How does a binder grip a surface where positive and negative side chains lie among small nonpolar patches and exposed backbone? That is the problem posed by this site on chicken RecQ-mediated genome instability protein 2, which spans strands, loops and helices. All structures and outcomes here are computed predictions, and none comes from an experiment.

The target sequence is: MAGEAASPPLKVLAAQLRAAGRGAGGTWRLSRTETGRAPLCLRAVWMQGTVLQVERGGGGSARLRDGSGHFTVLGVEDVPRGRPCLSAGKYVMVMGMVRACSPEPVLRAIKMTDLSENPVHEEMWGLEVEELHRVIP

The binder is a nanobody with this starting sequence: QVQLQESGGGLVQPGGSLRLSCAASGFTLSKYDMSWVRQAPGEGREWVSYIIYEDGSAYYADSVKGRFTIARDNVKNTLYLLMDSLKSDDTAVYYCARIPAYNTYVSGRSKKAVWGQGTQVTVSS

Here is the predicted structure of the unmutated complex.
């Protein structure tokens, strides 16, 4: 909503986003009660995944999967370098705004990048997410 | 020791069929998303198929839809690629891959990708 302070995009997995709760003011929050730490605010996120299904038209959408679950990205054709990512089998990185969390996460794309040429990205993504979540106070 | 070993490749005529196998050892195959990828001579790797661990839903590249079927046998701990109506363009080395699996903060399934050594498929008349 207008007037909320911007926060930097968080790296998240599909399963984390799917489990997010609705906070006051309509924000999505990821609980960290297992470690006794404050919830993470989920507005803008970074996610990675393999494109499994694509739909053209209406700004283009893709259904992706990371090692934890599915998520859907809307507006893929409307962002720079989005159109090359509308191909099944591509491994991509998405920065987007969270539109929904359950039953399947939905993002509106802001940035997309095809990472398919270097398989190290997929191998490291989960570790990058874990490290970020550990270091945020 | 975590390994994937492909087999079942060979020489086949156009229109023929093959079944590729990918035997998994050192881990439970059904706990992971799995994928088939191929590489033709002088080409980059091309994704072929993907199976999700939860319900076994399968996804395919447009170039193989309707001709290839990915399947798993959880008792034998083996992934398959059933290839029908083979064409010369299907000539490639075929690899199976284990997709890294993630949980939030607690250790679960392994986060490491695993690749097999590949099996050659050659389609020629």
């Amino acid at each position: 909503m207008a007037g909320e302070a911007a926060s930097p995009p968080l790296k998240v997995l599909a399963a984390q986003l799917r489990a997010a709760g609705r906070g006051a003011g309509g924000t999505w929050r990821l609980s960290r009660t297992e470690t006794g730490r404050a919830p993470l605010c989920l507005r803008a996120v970074w996610m990675q995944g393999t494109v499994l299904q694509v739909e053209r038209g209406g700004g283009g959408s893709a259904r992706l999967r990371d090692g934890s679950g599915h998520f859907t990205v809307l507006g893929v054709e409307d962002v720079p370098r989005g159109r090359p990512c509308l191909s099944a089998g591509k491994y991509v990185m998405v920065m987007g705004m969270v539109r929904a969390c359950s039953p399947e996460p939905v993002l509106r794309a802001i940035k997309m990048t095809d990472l398919s040429e270097n398989p190290v990205h997929e191998e490291m993504w989960g570790l990058e997410v874990e490290e970020l979540h550990r270091v945020i106070p | 020791q975590v390994q994937l070993q492909e087999s079942g490749g060979g020489l086949v005529q156009p229109g023929g069929s093959l079944r590729l196998s990918c035997a998994a050892s050192g881990f439970t195959l059904s706990k992971y998303d799995m994928s088939w990828v191929r590489q033709a001579p002088g080409e980059g790797r091309e994704w072929v198929s993907y199976i999700i661990y939860e319900d076994g839903s399968a996804y395919y590249a447009d170039s193989v839809k309707g001709r290839f079927t990915i399947a798993r046998d959880n008792v034998k701990n083996t992934l398959y690629l059933l290839m029908d109506s083979l064409k010369s363009d299907d000539t490639a080395v075929y690899y199976c891959a284990r997709i890294p699996a993630y949980n939030t903060y607690v250790s679960g399934r392994s986060k490491k990708a695993v690749w097999g050594q590949g099996t050659q498929v050659t389609v020629s008349s």

Residues are numbered sequentially along each chain, without an antibody numbering scheme. Each variant makes one change to the parent sequence, meaning the best design so far.

Is the Y105I variant predicted to bind the target more tightly than the parent sequence does?

No, probably less tightly. Tyr105, in the binder's CDR3 loop, rests against target Arg32 and His133. Isoleucine finds no lasting partner and the binder docks differently, so the smaller side chain may lack the reach of the ring. Tyrosine stays.

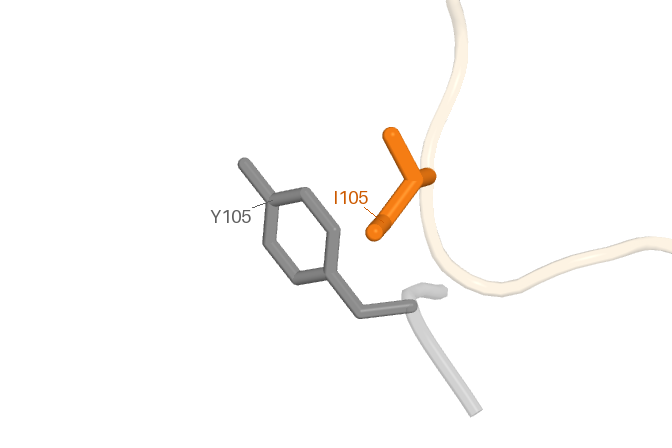
Y105I is shown with the old binder overlaid on the new pose, the old side chain gray and the new orange; target residues, blue in close-ups, are too distant to appear. Throughout, dashed lines are the polar contacts of just the one model drawn; the discussion ignores those that don't recur across predictions.

Where does the Y102G variant stand relative to the parent sequence in predicted binding?

Far behind it. Tyr102 of CDR3 lies against target Leu13, Gly67 and Gly126, whereas the glycine variant has no reliable docking arrangement. Removing the side chain plausibly costs both packing and loop stiffness.

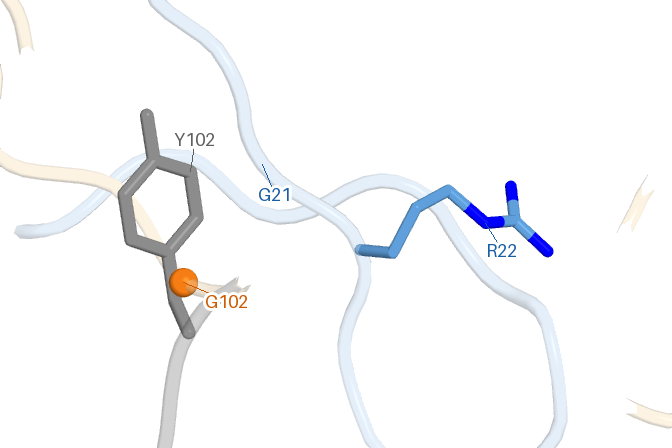
Y102G appears near target Gly21 and Arg22, with the old binder overlaid on the new pose.

Does the P100H variant gain or lose predicted affinity for the target?

It loses affinity in the model. Pro100 of CDR3 sits against target Glu122, while histidine only grazes target Gly67 and Glu123. Binder Tyr102 and Thr104 pick up contacts, but binder Tyr50 leaves target Thr50. Proline's compact ring may fit this spot better, and it is retained.

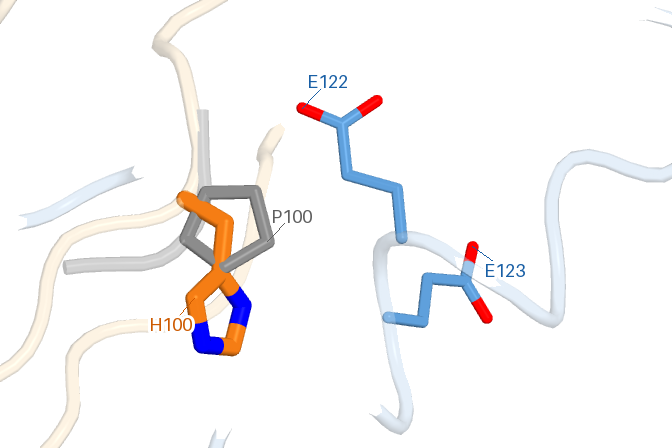
P100H is shown beside target Glu122 and Glu123.

Is the Y53R variant expected to bind more tightly than the parent sequence?

Yes, far more tightly by prediction, and the change is carried forward. Tyr53 of CDR2 only brushes target Arg65. Arginine instead donates a hydrogen bond to the backbone of target Gly67. It also brings a positive charge close to target Arg65, a cost that the binder's acidic Asp33 and Glu54 may offset.

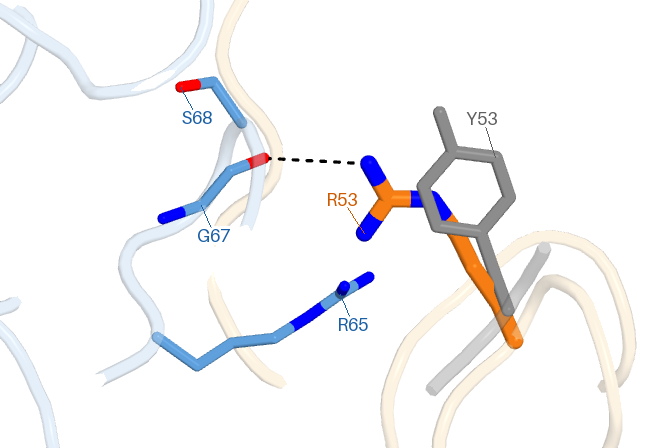
Y53R is shown with target Arg65, Gly67 and Ser68.

Where does the Y102M variant rank against this new parent sequence in modelled binding?

Far behind. Binder Tyr102 now fits against target Leu13, Asp66, Gly67 and Gly126, shares a backbone-to-backbone hydrogen bond with Gly67, and bonds to the backbone of target Glu122. With methionine the binder adopts another pose, placing this residue against target Leu127 and Glu131. A flexible nonpolar chain appears insufficient to hold the original arrangement.

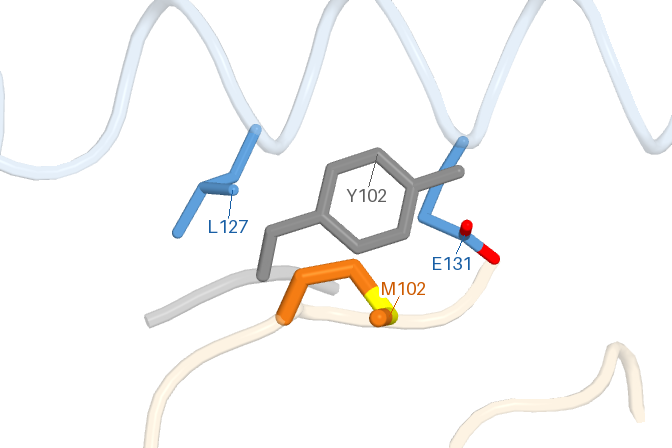
Y102M appears with target Leu127 and Glu131, the old binder superimposed on the new pose.

Is the I99H variant predicted to gain or lose affinity?

It is predicted to gain, and His99 joins the parent sequence. Ile99, at the start of CDR3, hardly meets target Glu122, but histidine forms a hydrogen bond with it. The likely benefit is that an acidic group now faces a hydrogen-bond donor instead of hydrocarbon.

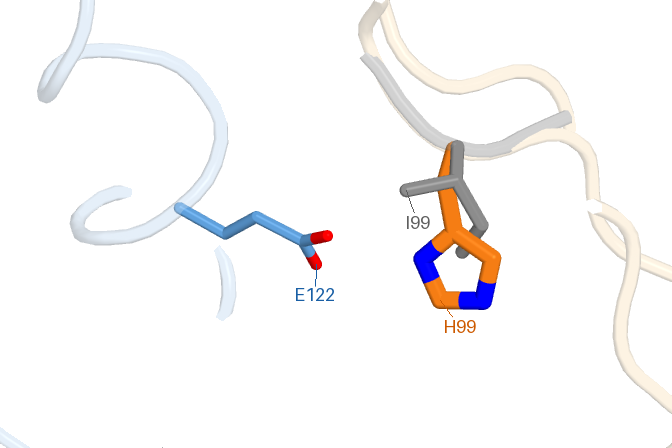
I99H is shown next to target Glu122.

Does the H99R variant bind more tightly than the parent sequence in the model?

No, its predicted binding is about as tight, so histidine stays. Arginine turns the hydrogen bond to target Glu122 into a salt bridge, and binder Tyr102 and Tyr105 add contacts. However, binder Arg53 loses its bond to the backbone of target Gly67. These effects may cancel, with either side chain making an adequate partner for the glutamate.

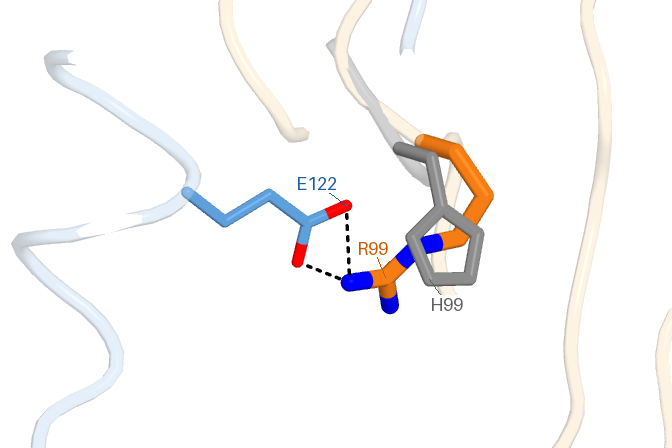
H99R is shown next to target Glu122.

Where does the D33W variant stand against the parent sequence in computed binding?

Far behind. Asp33 of CDR1 forms a salt bridge with target Arg65, and with tryptophan no convincing pose emerges. The change removes a negative charge and adds considerable bulk, either of which could be responsible.

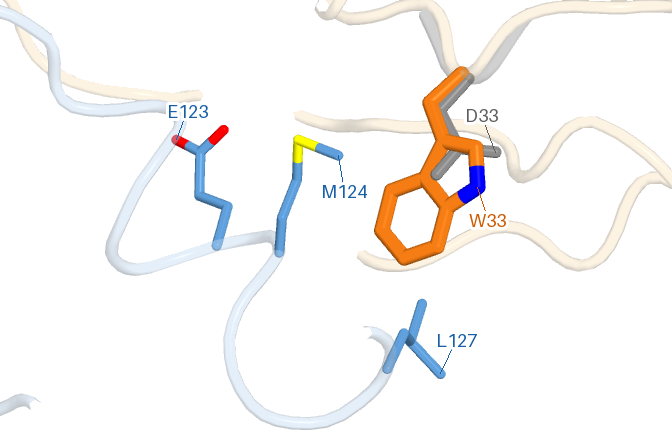
D33W appears near target Glu123, Met124 and Leu127, with the old binder overlaid on the new pose.

Does Y102G gain or lose predicted affinity when the parent sequence carries Arg53 and His99?

It loses a great deal of predicted affinity. The tyrosine touches target Leu13, Gly67 and Gly126 and hydrogen-bonds to the target backbone at Gly67 and Glu122. Glycine again leaves the binder without a dependable pose, so the two retained changes do not compensate.

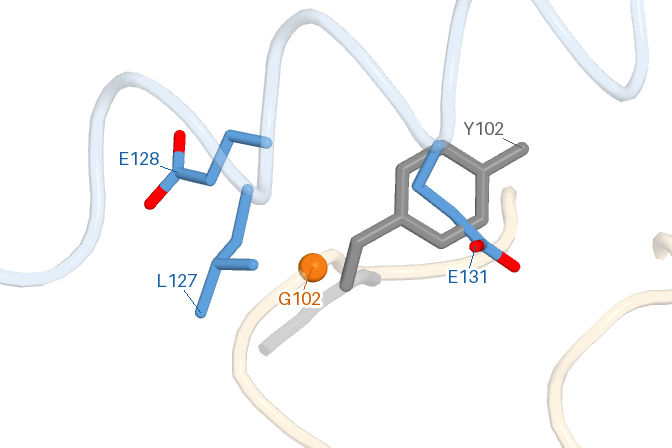
Y102G appears near target Leu127, Glu128 and Glu131, with the old binder overlaid on the new pose.

Is the E54W variant predicted to hold the target more tightly than the parent sequence does?

No, far less tightly. Glu54 of CDR2 supplies another salt bridge to target Arg65. The tryptophan variant docks differently, with its ring against target Lys11, Trp46, Met93 and Trp125. That packing apparently cannot replace a charge pair that helps orient the binder.

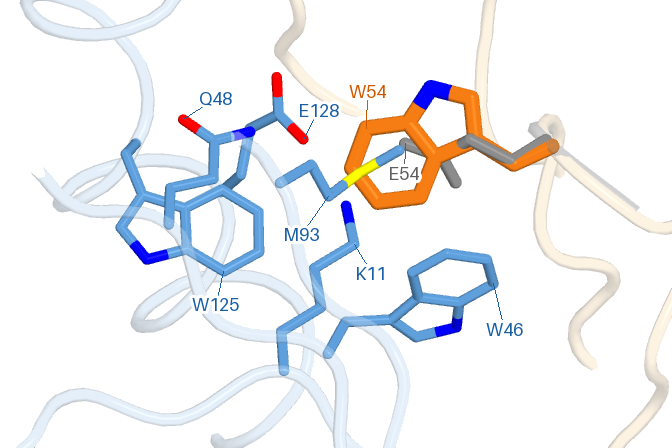
E54W is shown among target Lys11, Trp46, Gln48, Met93, Trp125 and Glu128, the old binder superimposed on the new pose.

Where does the A101P variant fall relative to the parent sequence in predicted binding?

Behind it. Ala101 of CDR3 only skims target Gly67, and proline makes no persistent contact. Yet the pose shifts, and the neighbouring binder Tyr102 loses its hold on target Gly67 and the backbone of Glu122, although the loop gains contacts elsewhere. Proline's restricted backbone probably pulls its neighbour out of place.

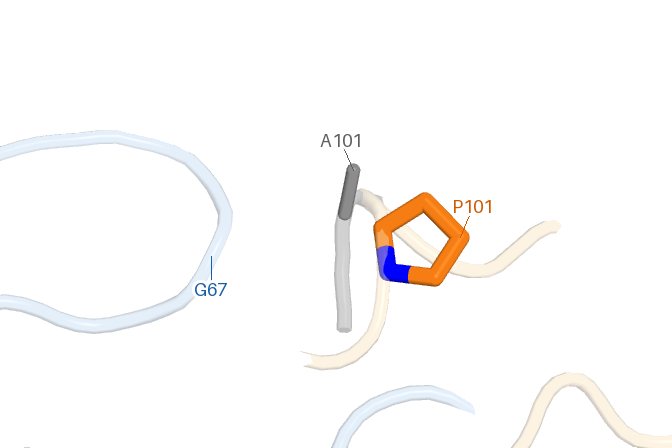
A101P is shown beside target Gly67.

Does the D33Q variant gain or lose affinity in the model?

Its modelled affinity falls sharply. The salt bridge from binder Asp33 to target Arg65 is gone, and the binder cannot be placed with confidence. Glutamine is polar and much smaller than tryptophan, so the two results together suggest that the negative charge is what matters here.

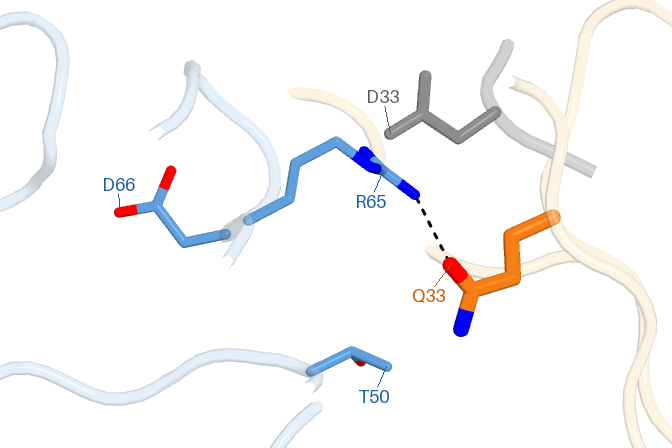
D33Q is shown with target Thr50, Arg65 and Asp66.

Is the Y105F variant expected to bind more tightly than the parent sequence?

No, less tightly. In this parent sequence, binder Tyr105 makes only glancing contact with target Gln16, while phenylalanine settles against target Ala19. Other contacts appear, but hydrogen bonds are lost from binder Tyr59 to target Arg63 and from binder Tyr102 to the backbone of target Glu122. The local contacts do not explain why the hydroxyl helps.

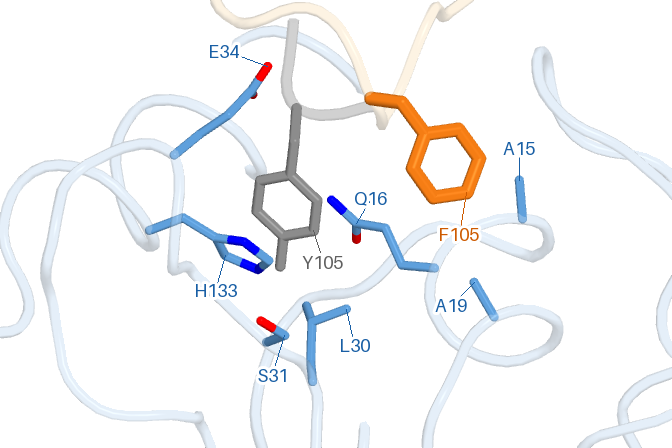
Y105F is shown with target residues including Ala15, Gln16, Ala19 and His133.

Where does the Y102Q variant stand relative to the parent sequence in predicted binding?

About level, and tyrosine is kept. Glutamine preserves the packing against target Leu13 and Gly67 and the backbone-to-backbone bond with Gly67. It gives up target Gly126 and Glu122, while binder His99 and Tyr105 gain contacts. An aromatic ring thus seems dispensable if the loop stays seated, which glutamine achieves and glycine and methionine do not, perhaps because it combines length with a polar tip.

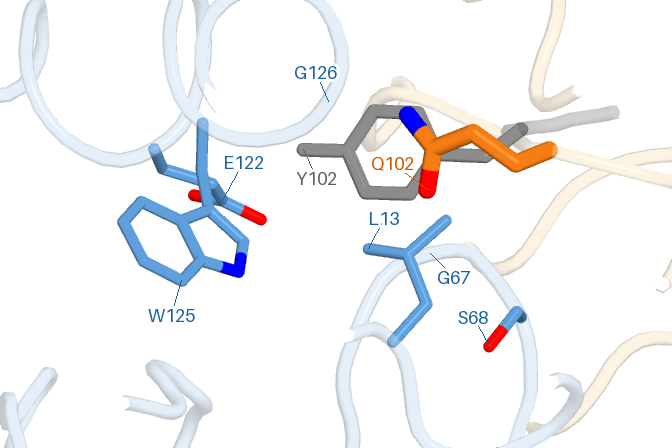
Y102Q is shown among target Leu13, Gly67, Ser68, Glu122, Trp125 and Gly126.

Is the I52D variant computed to gain or lose affinity?

It is computed to lose heavily. Ile52 of CDR2 presses against target Arg65 and His70. Aspartate makes a salt bridge with the former and a hydrogen bond with the latter, but binder Glu54 loses its own bridge to that arginine, and binder Tyr50 and Tyr102 also shed contacts. An extra acid may compete with those already present, and it is costly to strip of water.

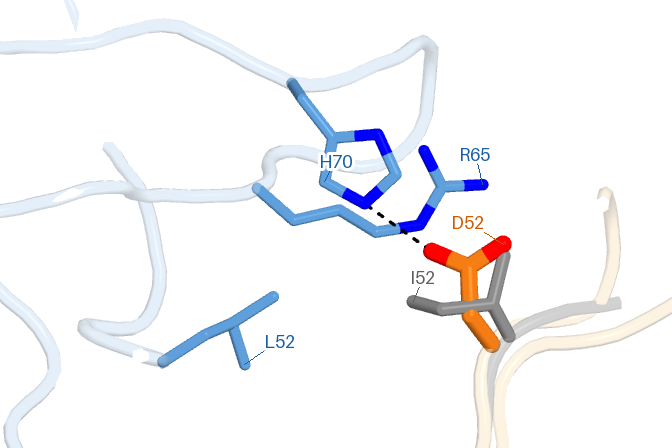
I52D is shown with target Leu52, Arg65 and His70.

Is the K111R variant predicted to bind more tightly than the parent sequence?

Yes, slightly, and the change is carried forward. Lys111 of CDR3 pairs with target Glu130 in the starting design, but here neither lysine nor arginine keeps a stable target contact. Binder Tyr102 even loses its bond to the backbone of target Glu122, so the contacts leave this small gain unexplained.

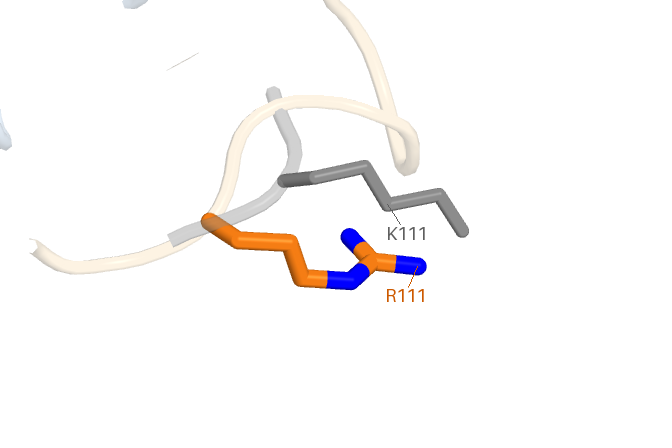
K111R is shown with no target residue near enough to draw.

Where does the T104P variant rank against the parent sequence in modelled binding?

Roughly level, so threonine remains. Thr104 of CDR3 leans on target Gln16 and hydrogen-bonds to it through the binder backbone. Proline holds neither contact, but binder Tyr102 regains its bond to the backbone of target Glu122, and binder Arg111 forms a salt bridge with target Glu130, which may balance the loss.

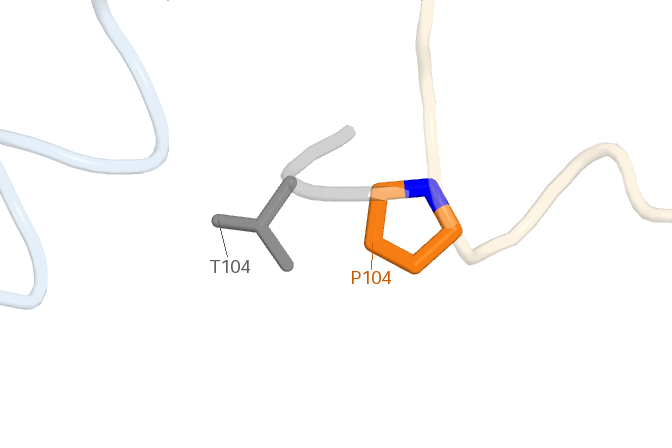
T104P appears with the old binder overlaid on the new pose and no target residue within drawing range.

Does the V106Y variant gain or lose predicted affinity?

Neither; predicted affinity is essentially unchanged, and valine stays. Val106 of CDR3 touches target Gly126, whereas tyrosine reaches target Thr35 and Glu130. Binder Tyr105 and Arg111 also gain contacts, which shows that a broader set of contacts need not improve a design.

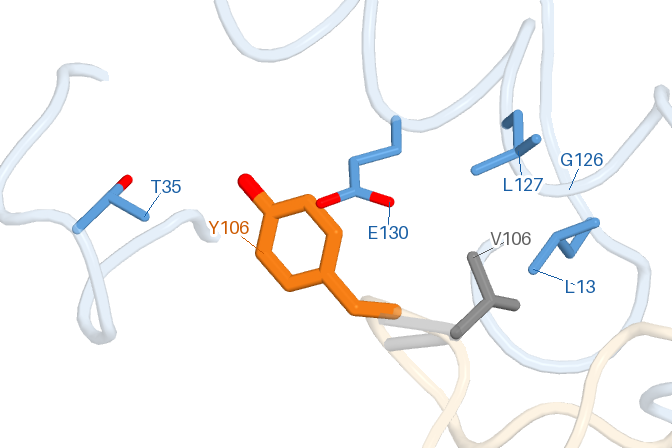
V106Y is shown with target Leu13, Thr35, Gly126, Leu127 and Glu130.

The best design overall carries Y53R, I99H and K111R. It has a confidently modelled interface and is predicted to bind far better than the start. Its sequence is: QVQLQESGGGLVQPGGSLRLSCAASGFTLSKYDMSWVRQAPGEGREWVSYIIREDGSAYYADSVKGRFTIARDNVKNTLYLLMDSLKSDDTAVYYCARHPAYNTYVSGRSRKAVWGQGTQVTVSS

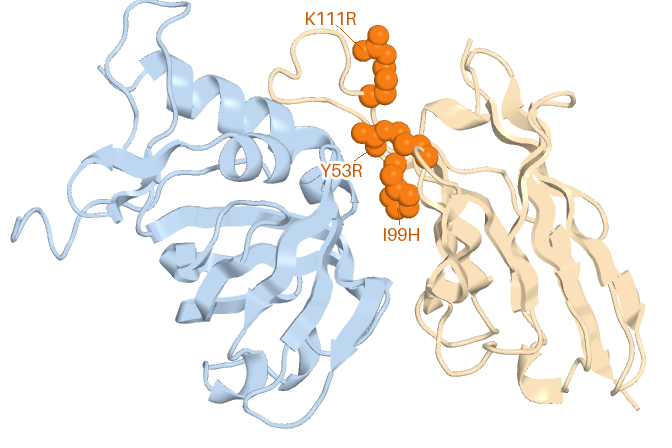
The whole final complex is shown with the target pale blue, the binder pale orange, and the side chains changed by Y53R, I99H and K111R as orange spheres.

The predictions favor a binder that meets target Arg65 with acidic side chains at positions 33 and 54 and nonpolar packing at 52. Alongside these, binder Trp47, Tyr50 and Tyr59 cover target Ala88, Gly89, Thr50 and Leu52, although no variant tests them. The backbone of target Gly67 is another focus, best served by arginine at binder position 53 and by tyrosine or glutamine at 102. Target Glu122 prefers a hydrogen-bond donor, histidine or arginine, at binder position 99, with Pro100 packed beside it. Tyrosine is favored at binder position 105 and arginine slightly at 111, while 104 and 106 tolerate the changes tried.

In the binder, the predictions argue against removing either acid, adding another at 52, putting proline at 101, or using glycine or methionine at 102. They suggest weighing every new contact against what it displaces elsewhere in the interface.